Designing a minibinder for a Streptomyces YwqK family antitoxin

The starting design is a helical minibinder of 78 residues that lays its second helix across the strands of its target, a YwqK family antitoxin from Streptomyces. All structures and binding effects described here are computed, not measured.

Target sequence: MRVNQKDIHTDEDLIAHYEEDEPFTGEVVSHDKEGRMIRLATYVSGILSGPQLQWYPDGTKRSEGRAKQGVVVGEWRKWHPNGRLAEQTFYSTTGCEEGFREWDKDGTLVDEGGRAPEADPPDTPDAPIDPAGLH

Starting design: EEEEEEEEDEEEEEEKKFIQLLMEKMQKALEEAKKGKFDVRRAHRLILFAYFFSHHDPESEELRKLTNELRAELQRKQ

Modelled complex:
């Protein structure tokens, strides 16, 4: 089930509800003022779980990662508006940061720390997601 | 068009309120940790929301600082 962020209420325990119903399971989307999708959050029983994504207005990815029952896990990526990778952060299965890398807009590595896995070359962002709302 | 500006302004304003709420809860959690009271599951949820909303801009600096402090406490408790 996919709903708009404005229809979600997040309670004092950070549990998301759709209207007055039970905790929400599904996708929550946010749009900019021109109707373009800029954020998709995935929930299971009111807790962020699964893919978490943001886009720039032109449909280029801004951030991407996964959560498991409220905990960041795996690789999280952020991109510059020009489509080049800006940040990688690597999380353990318990949400501990294991390493990171940062790049400037020109693709130059400017910082890193911890034990980041050997990364593939930075990828070009995929085509815009949700063609019904983009372009 | 004013309706679309008002709608975007409403969502932007709601996000700012949510970020402020996150920071307040993080500060409370850090204070509770000093008293030996620390909710590990809530801390994970706070960190996840903060990471999702935090960016490499000056406006996110305080959120990132609180997130790092909370993450350090979480690692000490695990």
């Amino acid at each position: 089930m996919r709903v708009n962020q404005k229809d979600i209420h997040t309670d004092e325990d950070l549990i998301a509800h759709y209207e007055e119903d039970e905790p929400f399971t599904g996708e929550v989307v946010s749009h900019d003022k021109e109707g373009r999708m800029i954020r998709l959050a995935t929930y299971v029983s009111g807790i962020l779980s699964g893919p978490q994504l943001q886009w720039y207005p032109d449909g280029t990815k801004r951030s991407e990662g996964r959560a498991k029952q409220g905990v960041v896990v795996g690789e999280w990526r952020k991109w510059h508006p020009n489509g080049r990778l800006a940040e990688q952060t690597f999380y353990s299965t318990t949400g501990c940061e294991e390493g990171f890398r940062e790049w400037d807009k020109d693709g130059t590595l400017v910082d890193e720390g911890g034990r980041a896995p050997e990364a593939d070359p930075p990828d070009t962002p995929d085509a815009p997601i949700d063609p019904a709302g983009l372009h | 068009e004013e309706e679309e500006e008002e709608e975007e302004d409403e969502e932007e304003e709601e996000e700012k309120k949510f970020i402020q709420l996150l920071m307040e809860k993080m500060q409370k959690a850090l204070e509770e940790a000093k008293k030996g009271k620390f909710d590990v599951r809530r801390a994970h949820r706070l960190i996840l929301f903060a990471y999702f909303f935090s960016h490499h801009d000056p406006e996110s600096e305080e959120l990132r600082k609180l997130t790092n402090e909370l993450r350090a406490e979480l690692q000490r408790k695990q």

The binder's Phe18, Leu46 and Phe49 gather around target Leu14, while its Tyr51 and Phe52 rest against target Trp76 and Arg39, respectively. This design serves as the current lead until a variant outranks it.

The first variant has leucine in place of Glu8, which lies against target Lys33, and tyrosine in place of Glu11, which grazes target His31. The predicted outcome is essentially no change in affinity. Tyr11 meets target Ile38 while Leu8 finds no steady partner, so one contact may simply replace another.

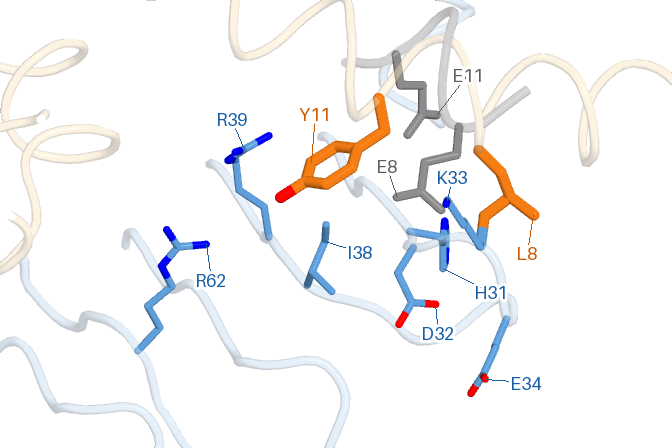
Leucine at 8 and tyrosine at 11 near target His31, Lys33 and Ile38, with old side chains gray, new ones orange and target residues blue. Here and below, any dashes link polar atoms that lie close in one sampled model; the text follows the consensus of the predictions, so the two can differ.

Next come asparagine in place of His44, glutamate in place of Ser54 and arginine in place of Asn68. His44 touches target Val71, Ser54 makes a backbone hydrogen bond to target Lys78, and Asn68 has no steady contact. The modeled grip neither tightens nor loosens. Asn44 keeps Val71, Glu54 loses the bond, and binder Arg45 picks up target Leu14, perhaps in compensation.

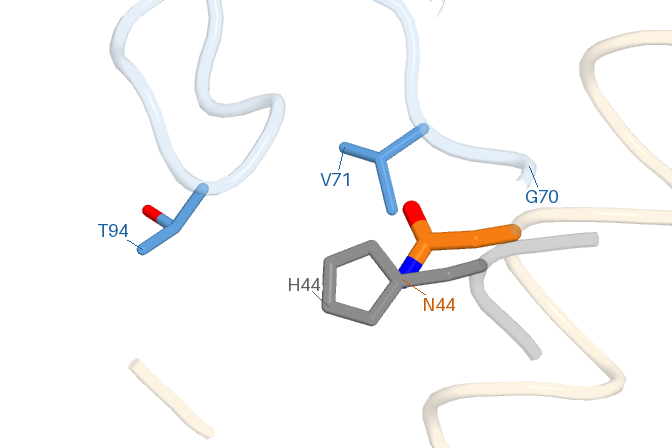
Asparagine at 44 with target Gly70, Val71 and Thr94.

Methionine in place of Leu46, which rests on target Leu14, is paired with arginine in place of Asn68. In their presence, predicted binding appears enhanced, and this becomes the current lead. Met46 stays on Leu14, binder Arg45 joins it, and Arg68 makes no steady contact. Flexible methionine may fit the leucine better, though it is not tested alone.

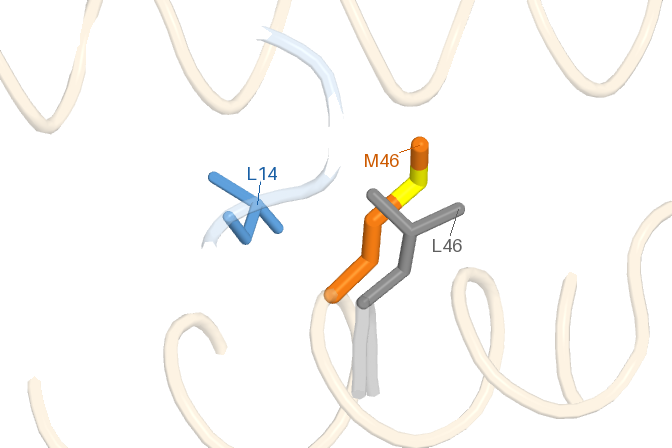
Methionine at 46 with target Leu14.

Alanine in place of Leu48 comes with isoleucine in place of Phe53. The leucine contacts target Leu48, Ala67, Gly70, Val72 and Trp76, and the phenylalanine target Arg39. As modeled, the pair appears to enhance binding, and both changes are carried forward. Each new side chain only brushes the target, so the contacts do not explain the gain; relief of crowding is one possibility.

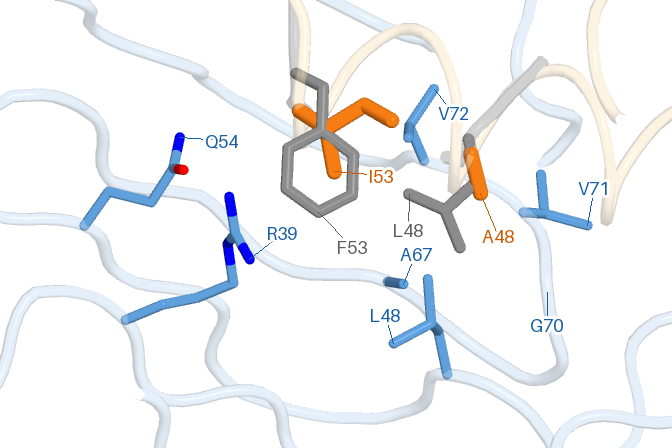
Alanine at 48 and isoleucine at 53 with target Arg39, Leu48, Gly70 and Val72.

Another variant has tyrosine in place of Glu11, now without a steady partner, serine in place of Phe52 and glycine in place of His55. Phe52 spans target Arg39, Ala41, Gln52, Leu53, Gln54 and Trp76, and His55 hydrogen-bonds to target Arg62. The predicted hold is about the same. Ser52 gives up the ring's packing and Gly55 barely reaches Arg62, but backbone bonds from Ser52 to Arg39 and Gln54 may help offset this.

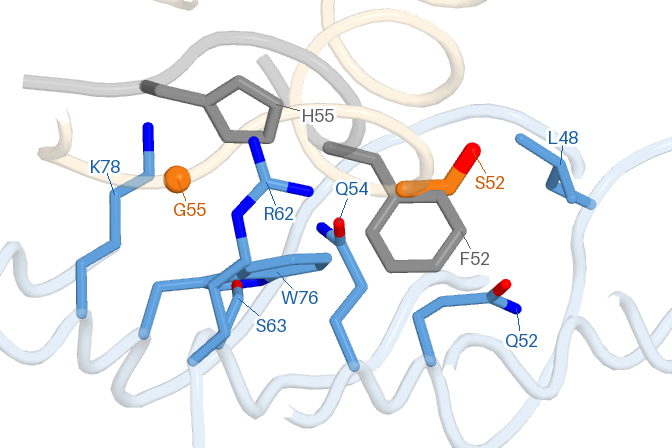
Serine at 52 and glycine at 55 with target Gln52, Gln54, Arg62 and Trp76.

Tyrosine in place of Glu11 and serine in place of the broadly packed Phe52 are then tried with His55 retained. The predicted outcome is a loss of affinity. The binder shifts, and Ser52 merely skims the target without those backbone bonds. Glycine at 55, the only difference from the previous variant, may have let the backbone settle around the smaller serine.

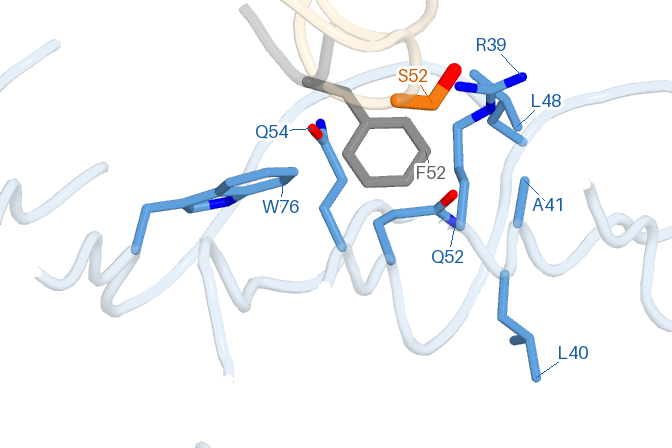
Serine at 52 with target Arg39, Leu48, Gln52 and Gln54.

The next variant combines leucine in place of Glu8, asparagine in place of His44 and lysine in place of Arg64. Glu8 grazes target Lys33, His44 touches target Val71, and Arg64 has no steady partner. The computed grip loosens. Asn44 still meets Val71 and the other two make no steady contact, which leaves the loss largely unexplained.

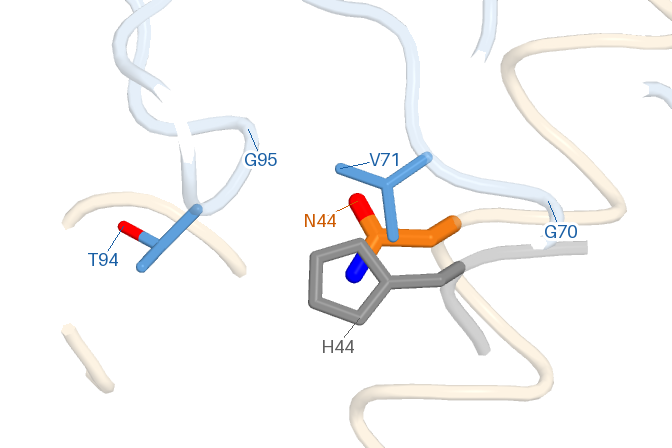
Asparagine at 44 with target Gly70, Val71, Thr94 and Gly95.

Lysine in place of Arg64 is also tried with leucine in place of Tyr51, which lies against target Trp76, Lys78 and Tyr91 and hydrogen-bonds to target Glu87. In their presence, predicted binding appears unaffected. Leu51 packs against target Val72 and Tyr91, suggesting that this hydrophobic patch does not require an aromatic partner.

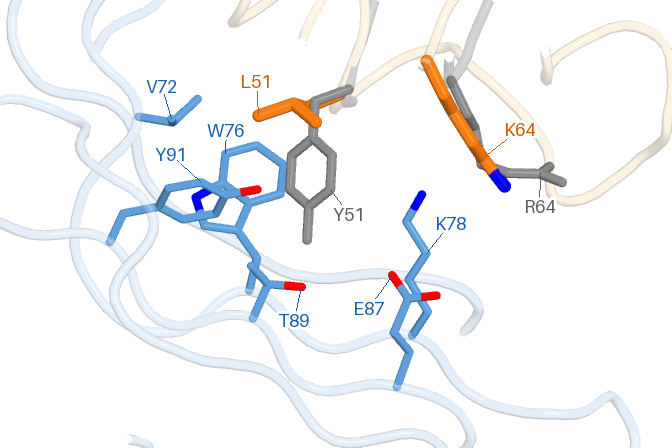
Leucine at 51 and lysine at 64, with target Val72, Trp76 and Tyr91.

Serine in place of Glu8 and aspartate in place of Glu15 accompany histidine in place of Phe49. Glu8 grazes target Lys33, Glu15 forms a salt bridge with target Arg39, and Phe49 touches target Leu14 and Leu48. The modeled changes appear to enhance binding, giving a new current lead. Ser8 hydrogen-bonds to the Lys33 backbone, Asp15 keeps the salt bridge, and His49 trades Leu14 for target Tyr43. Either new contact could contribute.

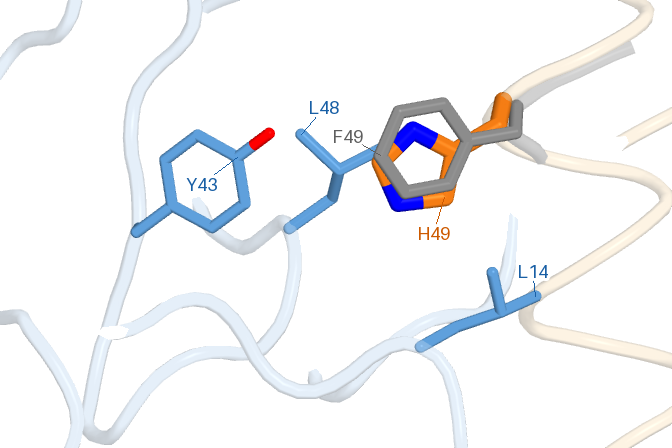
Histidine at 49 with target Leu14, Tyr43 and Leu48.

Phenylalanine in place of Arg45 is combined with proline in place of Ala48. Arg45 hydrogen-bonds to the backbone of target Asp13 and lies along target Leu14, Ile15 and Ile47, while Ala48 brushes the target near Gly70. The predicted hold is far looser, and no reliable bound structure emerges. Phenylalanine cannot make arginine's side-chain hydrogen bonds, and proline probably distorts the main binding helix; either could be responsible.

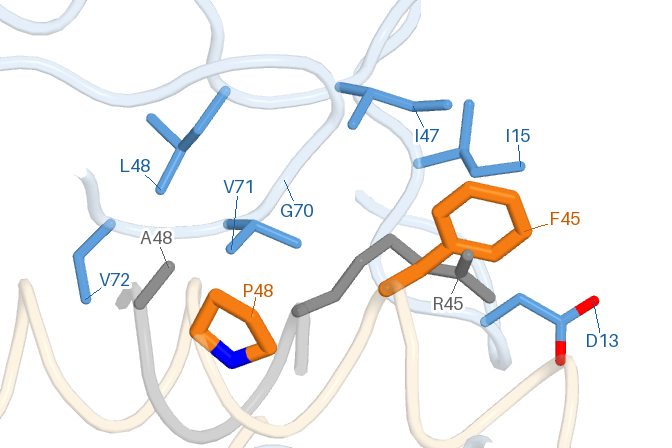
Phenylalanine at 45 and proline at 48 with target Asp13, Ile15, Ile47 and Gly70.

Valine in place of Glu11, which grazes target Lys6 and His31, comes with tryptophan in place of Phe52, still spread across the target's strands. The predicted outcome is a loss of affinity. Val11 barely reaches His31, and Trp52 gains target Gln5 but leaves target Gln52, Leu53 and Trp76. The larger ring may not fit where phenylalanine sits.

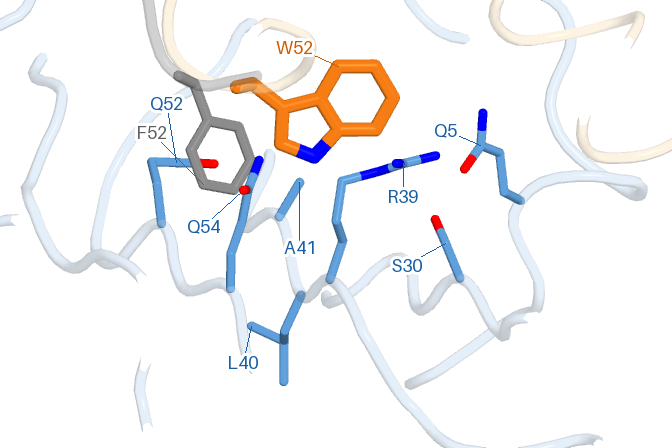
Tryptophan at 52 with target Gln5, Arg39, Ala41 and Gln54.

Isoleucine in place of the lightly engaged Glu11 is paired with glutamine in place of His55, which hydrogen-bonds to target Tyr56 and the backbone of target Arg62. The modeled grip neither tightens nor loosens. Ile11 has no steady partner, and Gln55 touches Arg62 without those bonds, so they seem dispensable.

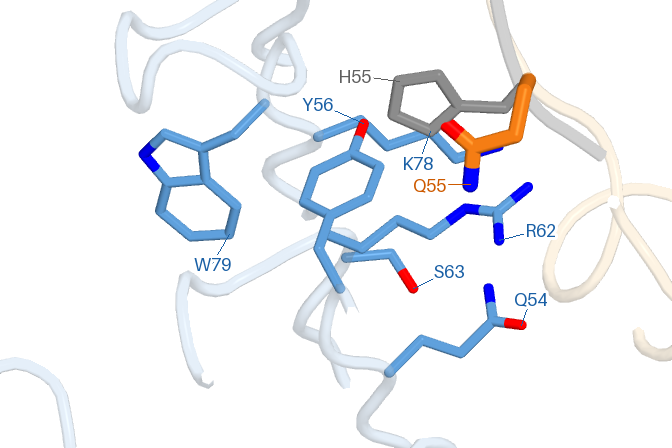
Glutamine at 55 with target Tyr56, Arg62 and Lys78.

A further variant has glutamine in place of Lys25, arginine in place of Tyr51 and leucine in place of Phe52. Lys25 forms a salt bridge with target Glu12, while the rings cover target Trp76, Tyr91 and the area around Arg39. Predicted binding appears unaffected. Gln25 loses its bridge, and Arg51 forms one with target Glu87 but approaches the like charge of target Lys78. Leu52 keeps much of the old packing, so gains and losses plausibly cancel.

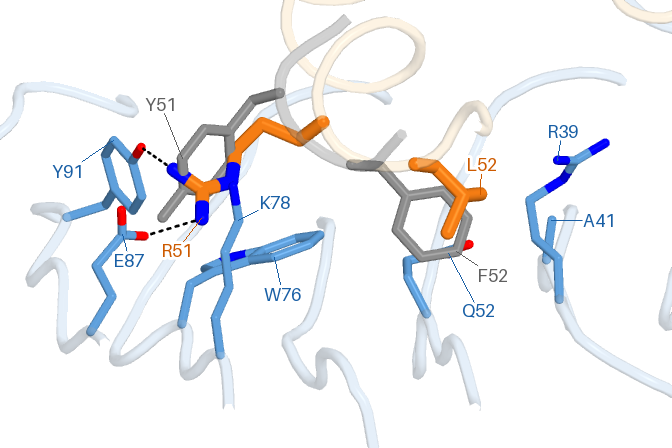
Arginine at 51 and leucine at 52 with target Arg39, Trp76, Lys78 and Glu87.

Serine in place of Asp9 joins asparagine in place of His49 and serine in place of Phe52. Asp9 has no steady partner, His49 touches target Tyr43 and Leu48, and Phe52 lies across target Arg39 and its neighbors. As modeled, the combination appears to enhance binding, and it becomes the current lead. Ser9 hydrogen-bonds to the backbone of target His31, Asn49 to Tyr43 and Ser52 to Arg39, while binder Glu11 now bonds to target Asn4. Together these polar contacts may outweigh the lost ring, which could explain why Ser52 fares differently here.

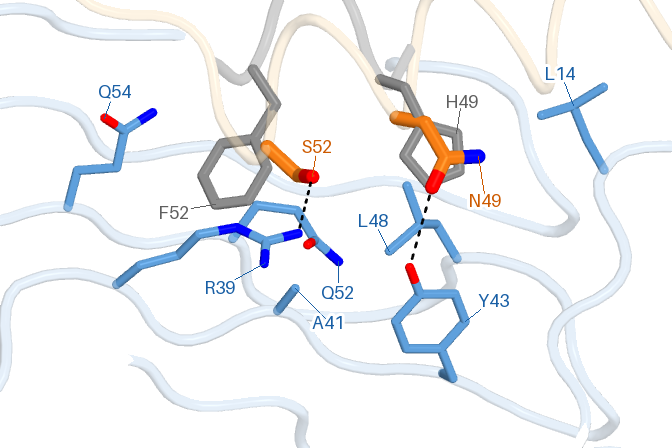
Asparagine at 49 and serine at 52 with target Arg39, Tyr43, Leu48 and Gln52.

Leucine goes in place of both Glu11, now hydrogen-bonded to target Asn4 and His31, and His44, which touches target Val71. The predicted hold is looser. Leu44 keeps Val71 and adds target Gly95, but Leu11 only skims target Lys33 and Ile38, and binder Ser9 loses its His31 bond. The likely cost is this polar network, which earlier leads lacked.

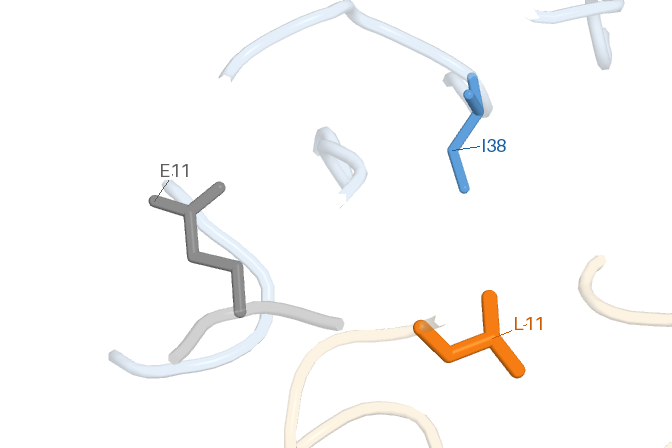
Leucine at 11 with target Ile38, the old binder overlaid on the new pose.

Aspartate in place of Glu7 comes with leucine in place of Arg71. Glu7 forms a salt bridge with target Lys33, and Arg71 lies against target Tyr91 and hydrogen-bonds to the backbone of target Gly95. The predicted outcome is a loss of affinity. Both replacements barely reach their partners, probably because aspartate is too short and leucine's side chain cannot donate a hydrogen bond.

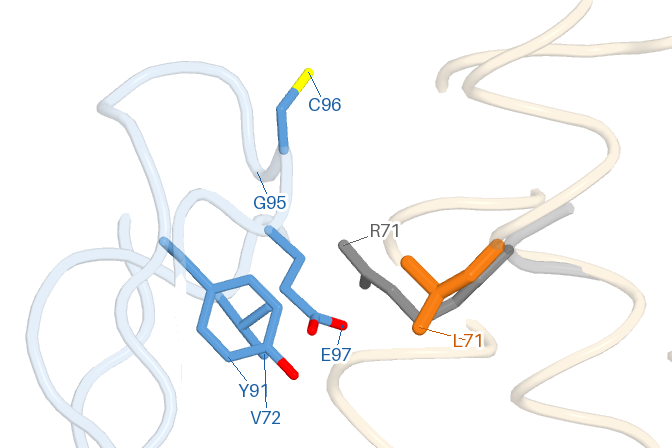
Leucine at 71 with target Tyr91 and Gly95.

The best design overall is the lead that introduced Ser9, Asn49 and Ser52, and it also carries Ser8, Asp15, Met46, Ala48, Ile53 and Arg68. It is predicted to bind far better than the starting design, with a confidently modeled interface.

Final design: EEEEEEESSEEEEEDKKFIQLLMEKMQKALEEAKKGKFDVRRAHRMIANAYSISHHDPESEELRKLTRELRAELQRKQ

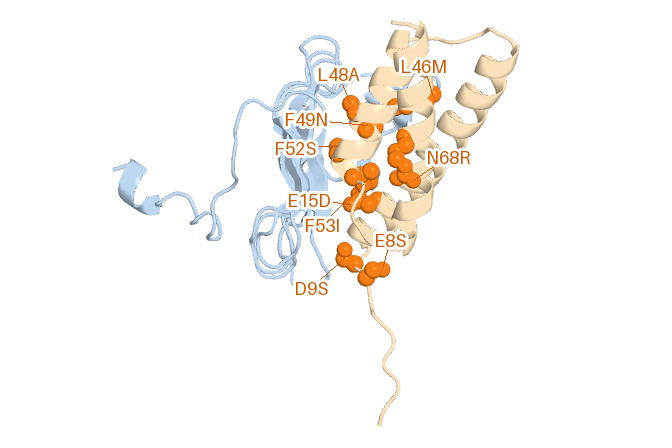
The whole final complex, with the target pale blue, the binder pale orange and side chains that differ from the start as orange spheres.

The predictions favor an unbroken second helix, with arginine at 45 reaching the backbone of target Asp13, methionine at 46 on target Leu14, and alanine at 48 together with isoleucine at 53. Position 51 covers the patch around target Tyr91 and tolerates tyrosine, leucine or arginine. Polar side chains at 49 and 52 suit target Tyr43 and Arg39, although serine at 52 seems to depend on accompanying changes. Around the helix, the models favor Glu7 for target Lys33, Ser9 and Glu11 for target His31, an acid at 15 for target Arg39, and Arg71 for target Gly95. Since changes came in groups, the cautions are tentative: avoid proline at 48 with phenylalanine at 45, tryptophan at 52, a shorter acid at 7, and hydrophobic replacements at 11 or 71 once those positions make hydrogen bonds.